Q: The target is hydrogenase maturation protease: MIKRALKPSAARVLVIGFGNPGRRDDGLGPAAAERLRSRRLRGVSTDADYQLNIEDALAVSRHDVVVFVDAARNLRKPYAFTPVRAAAALPPMSHTLGPEAVLAVAAELYGRTPEAWLLAIRGHRWTLGEGLSDKAEKNLALALGFLGTFLKEVRP

The starting minibinder is: SDEETLKKMREGLAELVELAFNLREAVKKDPTDELIKIGFAALKAGEELAIPTVALYKKIKRKAAQ

Backbone model:
Amino acid sequence: MIKRALKPSAARVLVIGFGNPGRRDDGLGPAAAERLRSRRLRGVSTDADYQLNIEDALAVSRHDVVVFVDAARNLRKPYAFTPVRAAAALPPMSHTLGPEAVLAVAAELYGRTPEAWLLAIRGHRWTLGEGLSDKAEKNLALALGFLGTFLKEVRP
Amino acid sequence: SDEETLKKMREGLAELVELAFNLREAVKKDPTDELIKIGFAALKAGEELAIPTVALYKKIKRKAAQ
């Protein structure tokens, strides 16, 4: 037994998609999470909601890797994948939580934060109504292909 | 003491967050249970103060450490 005395455990991964499915492509986050859920990947938990909530701080604190998935209005590429860090300060006024704020609450209350990423997926239509535009569907497929590769690397 | 008060505040906030998580999971598991739904709705009605309270807690904790 050489060089293999220890094998790392598979990472526990959480994918959280957020956004409003009633505003066309603003549903990209929840759509990504739902499509990933149907694949039933081992070690990967999924969650979908209209918005991030303070209780997500507990969820993220219980995972090794977290991927937040959201629609983007001003992205020129089909998707972007960038690291997320806990916010240095929380706003004192009530407003919608972002990924950075959720991580900050997790750090403050539980002393734990995951390796965290934002998968931003380019949207094209934002009017009232359900259903992704054809262009958003293509961007979602590309983003999910990328995410599948990433997930294989963090949970071998 | 101020240290005991900060500890209780942090623990209370952590308990509120955990309750919200558990109730949300319970609603997902049985979306027709009216008692679970009522409990979660009541918690969500109070939750909009939780973010300002965590921000205040953090500010007080920083002052105590100076």

A: The structures and binding effects described here are plausible, but they are predictions, not measurements.

Q: What does changing the binder's glutamate 18 to phenylalanine do?

A: The mutant is predicted to bind more weakly, so the starting design remains the current lead. Glu18, in helix 1, rests against target Leu58 and forms a salt bridge with target Arg62. Losing that charge pair may explain the drop, though the mutant cannot be placed reliably.

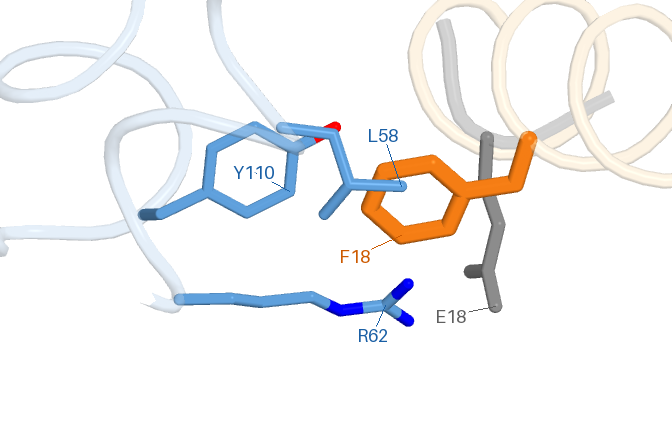
Glutamate 18 to phenylalanine, overlaid on the earlier pose, with the old side chain gray, the new one orange, and target Leu58, Arg62 and Tyr110 blue. The close-ups each come from a single predicted structure, whose polar contacts are dashed; the description keeps to bonds found in a majority of the models.

Q: And isoleucine 51 to leucine, in helix 2?

A: Predicted binding is about the same, so Ile51 stays. Both side chains touch target Leu97, and leucine also reaches Leu90, without evident benefit.

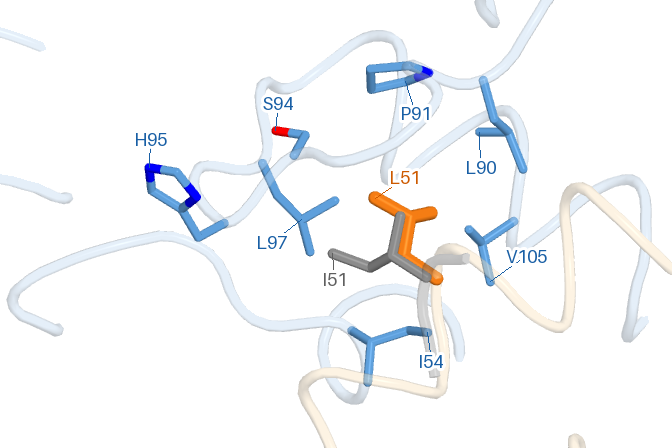
Isoleucine 51 to leucine, near target Leu90 and Leu97.

Q: What about valine 54 to leucine?

A: Modelled binding hardly changes, and valine stays. This helix 2 position keeps target Leu90 and trades Glu108 for Val105. Elsewhere, binder Ile51 gains target Ile54, while binder Arg10 loses its hydrogen bond to the target's Leu109 backbone, so the changes may cancel.

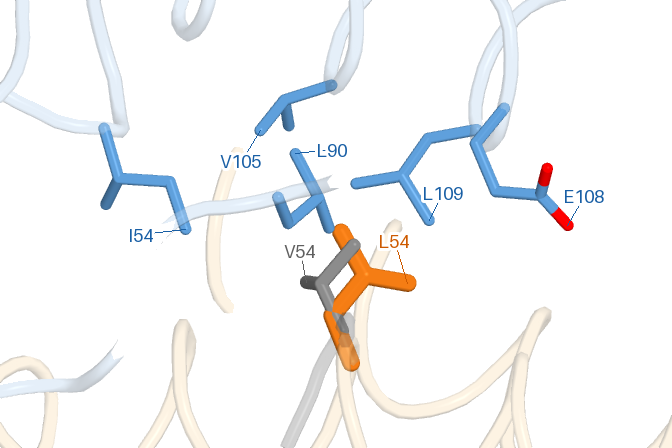
Valine 54 to leucine, with target Leu90, Val105 and Glu108.

Q: How does glutamate 47 to lysine fare?

A: It is predicted to bind more tightly and becomes the current lead. Glu47, in helix 2, lies against target Ile54, close to the like charge of Glu55. Lysine keeps the packing and forms a salt bridge with Glu55, probably turning repulsion into attraction, although binder Lys44 loses its links to target Asn53 and Glu55.

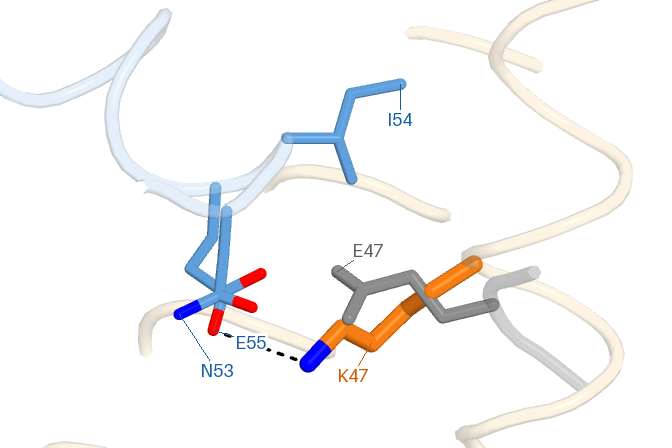
Glutamate 47 to lysine, beside target Asn53, Ile54 and Glu55.

Q: And next door, glutamate 48 to valine?

A: This mutant is predicted to bind more weakly and is dropped. Glu48 only grazes target His95 and valine makes no lasting contact, so the contacts leave the loss unexplained.

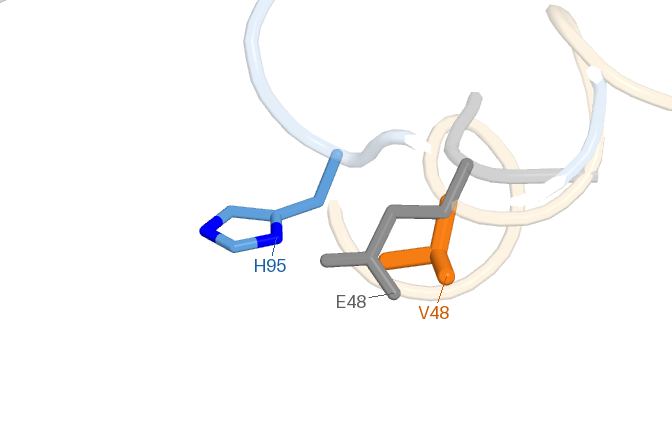
Glutamate 48 to valine, near target His95.

Q: What happens with proline 52 to valine?

A: It is predicted to bind far more weakly, so proline stays. Pro52 just brushes target Pro92, and the mutant has no dependable placement. Proline may shape helix 2 in a way the interface needs.

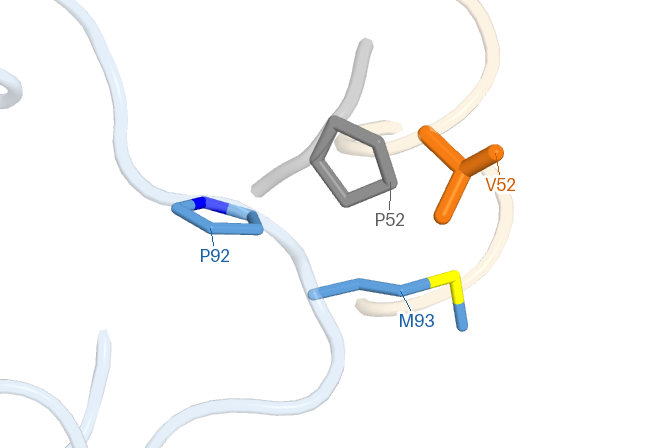
Proline 52 to valine, with target Pro92 and Met93.

Q: What about lysine 47 to histidine?

A: The mutant is predicted to bind more weakly, and lysine stays. Histidine touches target Asn53 and Ile54 but lacks the Glu55 salt bridge, plausibly because it is mostly uncharged.

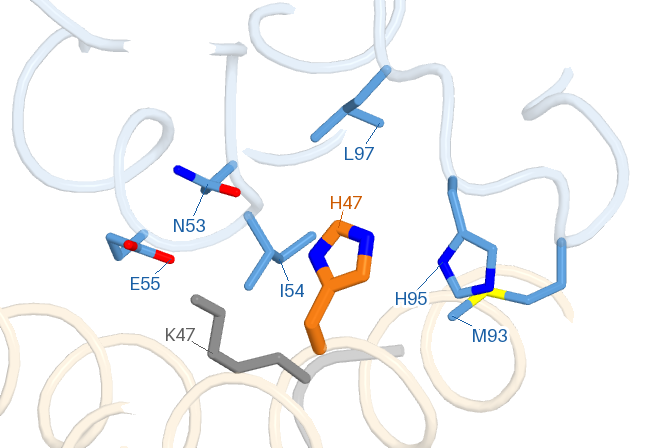
Lysine 47 to histidine, beside target Asn53, Ile54 and Glu55.

Q: And phenylalanine 21 to tyrosine, in helix 1?

A: Predicted binding is similar, so Phe21 remains. Either ring lies on target Leu58. Tyrosine adds target Ala59, while binder Arg24 loses a salt bridge to target Asp49.

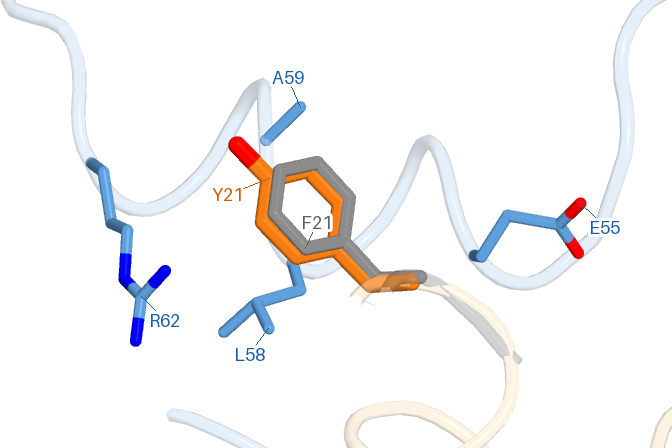
Phenylalanine 21 to tyrosine, with target Leu58 and Ala59.

Q: How about valine 17 to methionine?

A: It is predicted to bind more weakly and is set aside. Val17, in helix 1, nestles among target Ile54, Leu109 and Tyr110. Methionine touches Ile54 and Glu55 instead, suggesting that the longer chain fits this hydrophobic patch poorly.

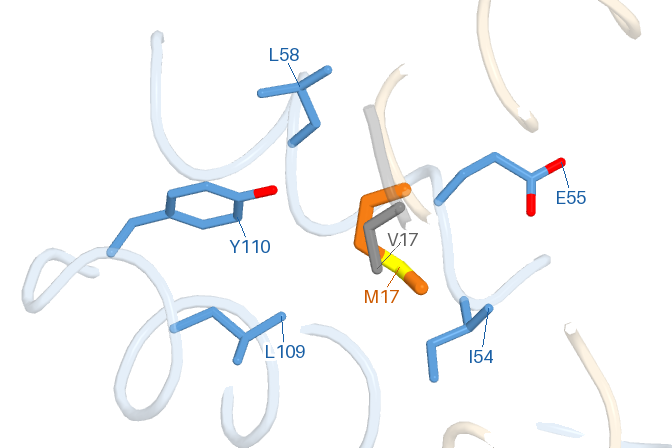
Valine 17 to methionine, among target Ile54, Glu55, Leu109 and Tyr110.

Q: What does leucine 43 to serine do?

A: This mutant is predicted to bind far more tightly and becomes the current lead. Leu43, in helix 2, has no stable target contact, whereas serine's hydroxyl hydrogen-bonds to target Glu55. Binder Lys47 exchanges its Glu55 salt bridge for a hydrogen bond to the target's His95 backbone, and binder Ala50 meets target Ile54. These gains seem to outweigh the hydrogen bonds that binder Arg10 and Lys58 lose to the target's backbone.

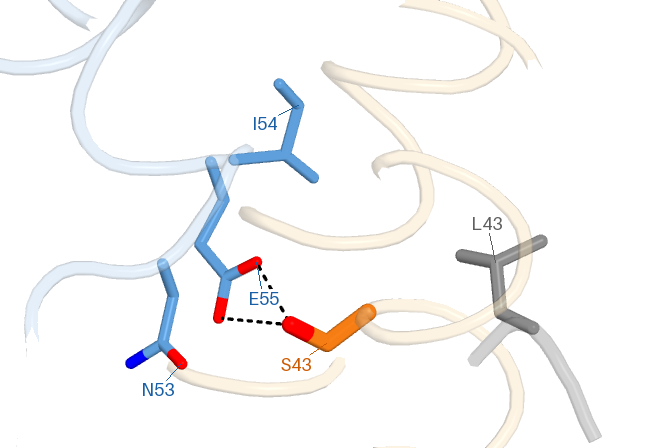
Leucine 43 to serine, with the old binder overlaid on the new pose, near target Asn53, Ile54 and Glu55.

Q: And glutamate 48 to isoleucine?

A: Computed binding stays level, and glutamate is kept. Either residue only skims target Met93, and a new contact between binder Phe21 and target Ala59 brings no clear gain.

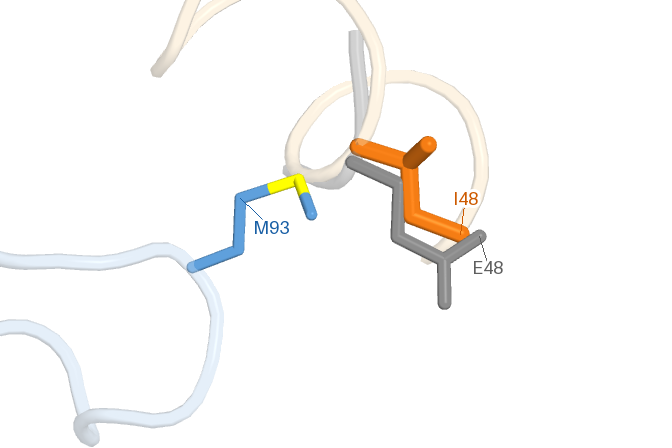
Glutamate 48 to isoleucine, near target Met93.

Q: What about lysine 47 to tyrosine?

A: It is predicted to bind more weakly, so Lys47 remains. Both residues touch target Met93 and Leu97 and hydrogen-bond to the His95 backbone. Tyrosine also bonds to the Met93 backbone, but gives up target Ile54 and the positive charge, which may matter near this acidic surface.

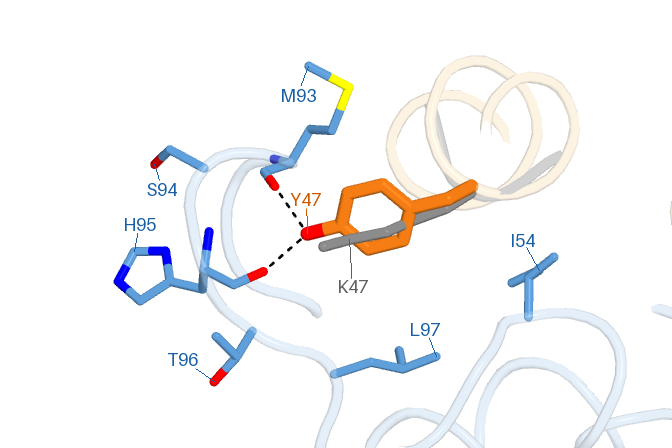
Lysine 47 to tyrosine, with target Ile54, Met93, His95 and Leu97.

Q: How does arginine 24 to leucine fare?

A: The mutant is predicted to bind far more weakly and is discarded. From helix 1, Arg24 forms salt bridges with target Asp47, Asp49, Glu55 and Asp56. Leucine retains only the packing against Glu55, probably leaving this acidic cluster without its main partner.

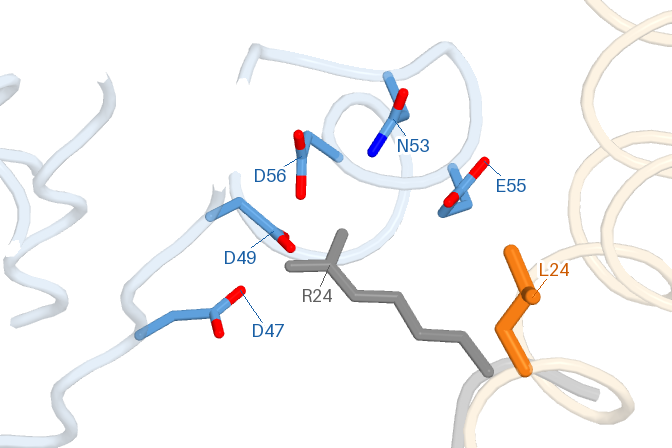
Arginine 24 to leucine, facing target Asp47, Asp49, Glu55 and Asp56.

Q: And alanine 50 to methionine, in helix 2?

A: It is predicted to bind far more weakly, so alanine stays. Ala50 sits against target Ile54, while methionine reaches Val105, Glu108 and Leu109. Binder Leu13 loses target Leu109, and binder Ala14 and Val17 lose target Tyr110, suggesting that the bulk displaces helix 1.

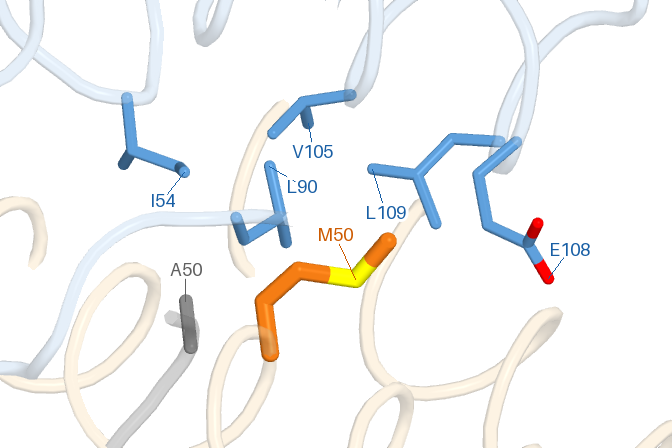
Alanine 50 to methionine, among target Ile54, Val105, Glu108 and Leu109.

Q: What happens with tyrosine 57 to serine?

A: Predicted to bind far more tightly, this mutant becomes the current lead. Tyr57, in helix 2, leans on target Glu108, whereas serine hydrogen-bonds to it, and a small hydroxyl side chain may suit that carboxylate better than a bulky ring. Binder Val17 gains target Leu58 and binder Ile51 gains target Pro92, while binder Ala14 and Val17 let go of target Tyr110, so a shift in fit may contribute.

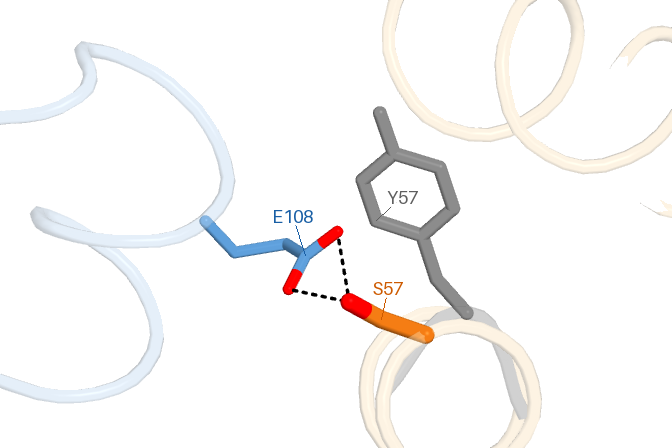
Tyrosine 57 to serine, beside target Glu108.

Q: How about isoleucine 51 to arginine?

A: Predicted binding is essentially unchanged, and isoleucine stays. Ile51 touches target Leu90, Pro92 and Met93. Arginine lies along Leu90, Pro91 and Pro92 and hydrogen-bonds to the Leu90 backbone, apparently an even trade.

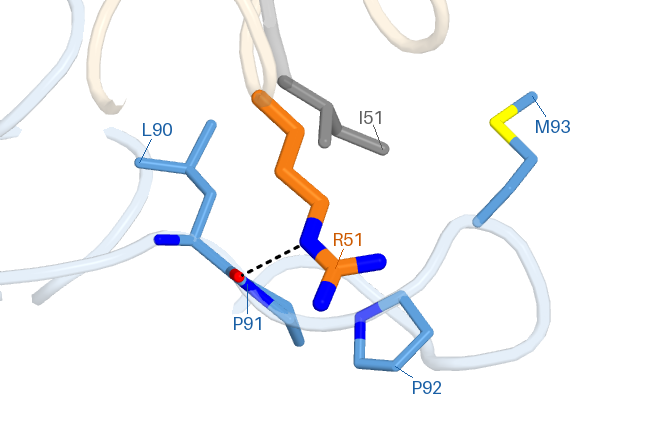
Isoleucine 51 to arginine, along target Leu90, Pro91, Pro92 and Met93.

Q: And alanine 50 to arginine?

A: It is predicted to bind more weakly and is not kept. Arginine retains target Ile54, adds Leu97 and Val105, and hydrogen-bonds to the Ser94 backbone. However, binder Lys47 loses target Met93, and binder Lys28 loses its salt bridge to target Asp47. Bulk here again seems to disturb other contacts.

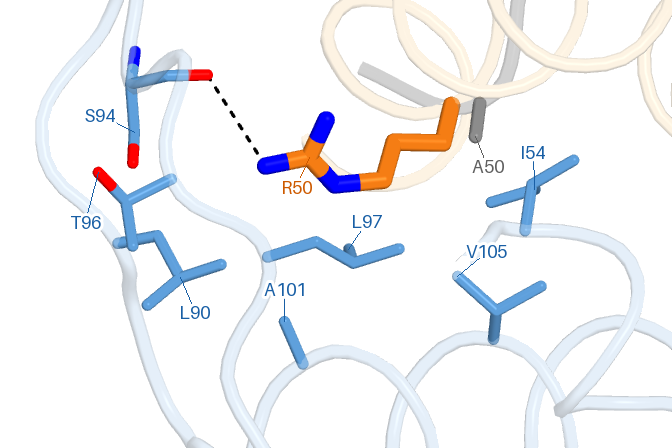
Alanine 50 to arginine, with target Ile54, Ser94, Leu97 and Val105.

Q: What does lysine 58 to phenylalanine do?

A: Modelled binding is much the same, so lysine stays. Either side chain touches target Ala88 from helix 2. Binder Val17 loses target Leu58 and binder Val54 loses target Glu108, at no clear cost.

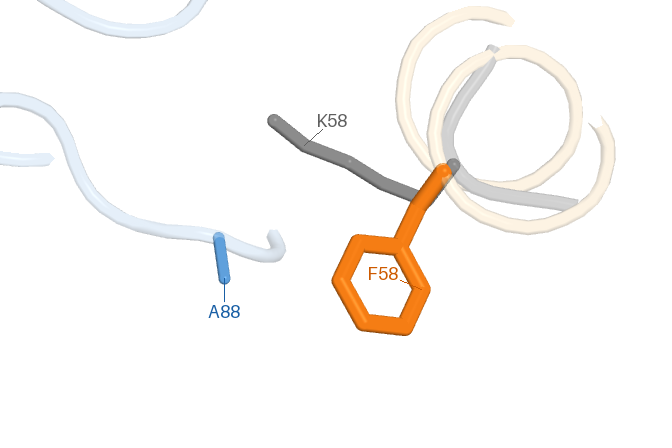
Lysine 58 to phenylalanine, beside target Ala88.

Q: Which design ranks highest overall?

A: The one combining glutamate 47 to lysine, leucine 43 to serine and tyrosine 57 to serine, which is predicted to bind far more tightly than the start: SDEETLKKMREGLAELVELAFNLREAVKKDPTDELIKIGFAASKAGKELAIPTVALSKKIKRKAAQ

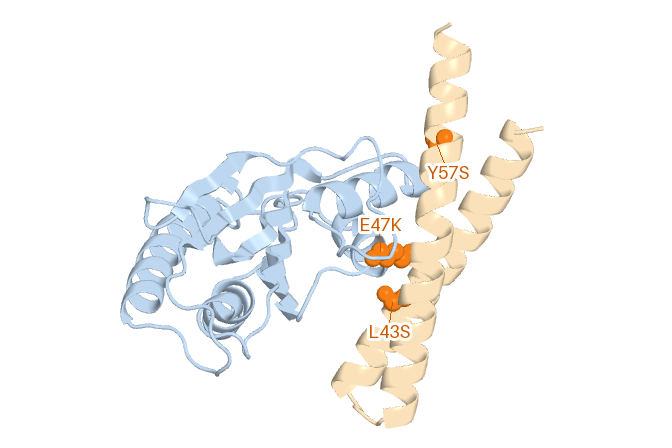
The final complex, with the target pale blue, the binder pale orange, and side chains that differ from the start as orange spheres.

Q: What does this target want from a binder?

A: The predictions favor positive charge facing the target's acidic cluster, above all binder Arg24, with Lys28 alongside. They favor small hydrogen-bonding side chains at binder positions 43 and 57, facing target Glu55 and Glu108, and lysine at 47, reaching the target's loop backbone at Met93 and His95. Hydrophobic binder residues cover the rest: Leu13, Val17 and Phe21 on the target's Ile54, Leu58 and Leu109 patch, and Ile51 and Val54 around target Leu90.

Binder positions 21, 51, 54 and 58 tolerate the replacements tried. The predictions argue against enlarging Ala50 or Val17, making Glu18 or Arg24 hydrophobic, leaving an acid at 47, or placing valine at 48 or 52.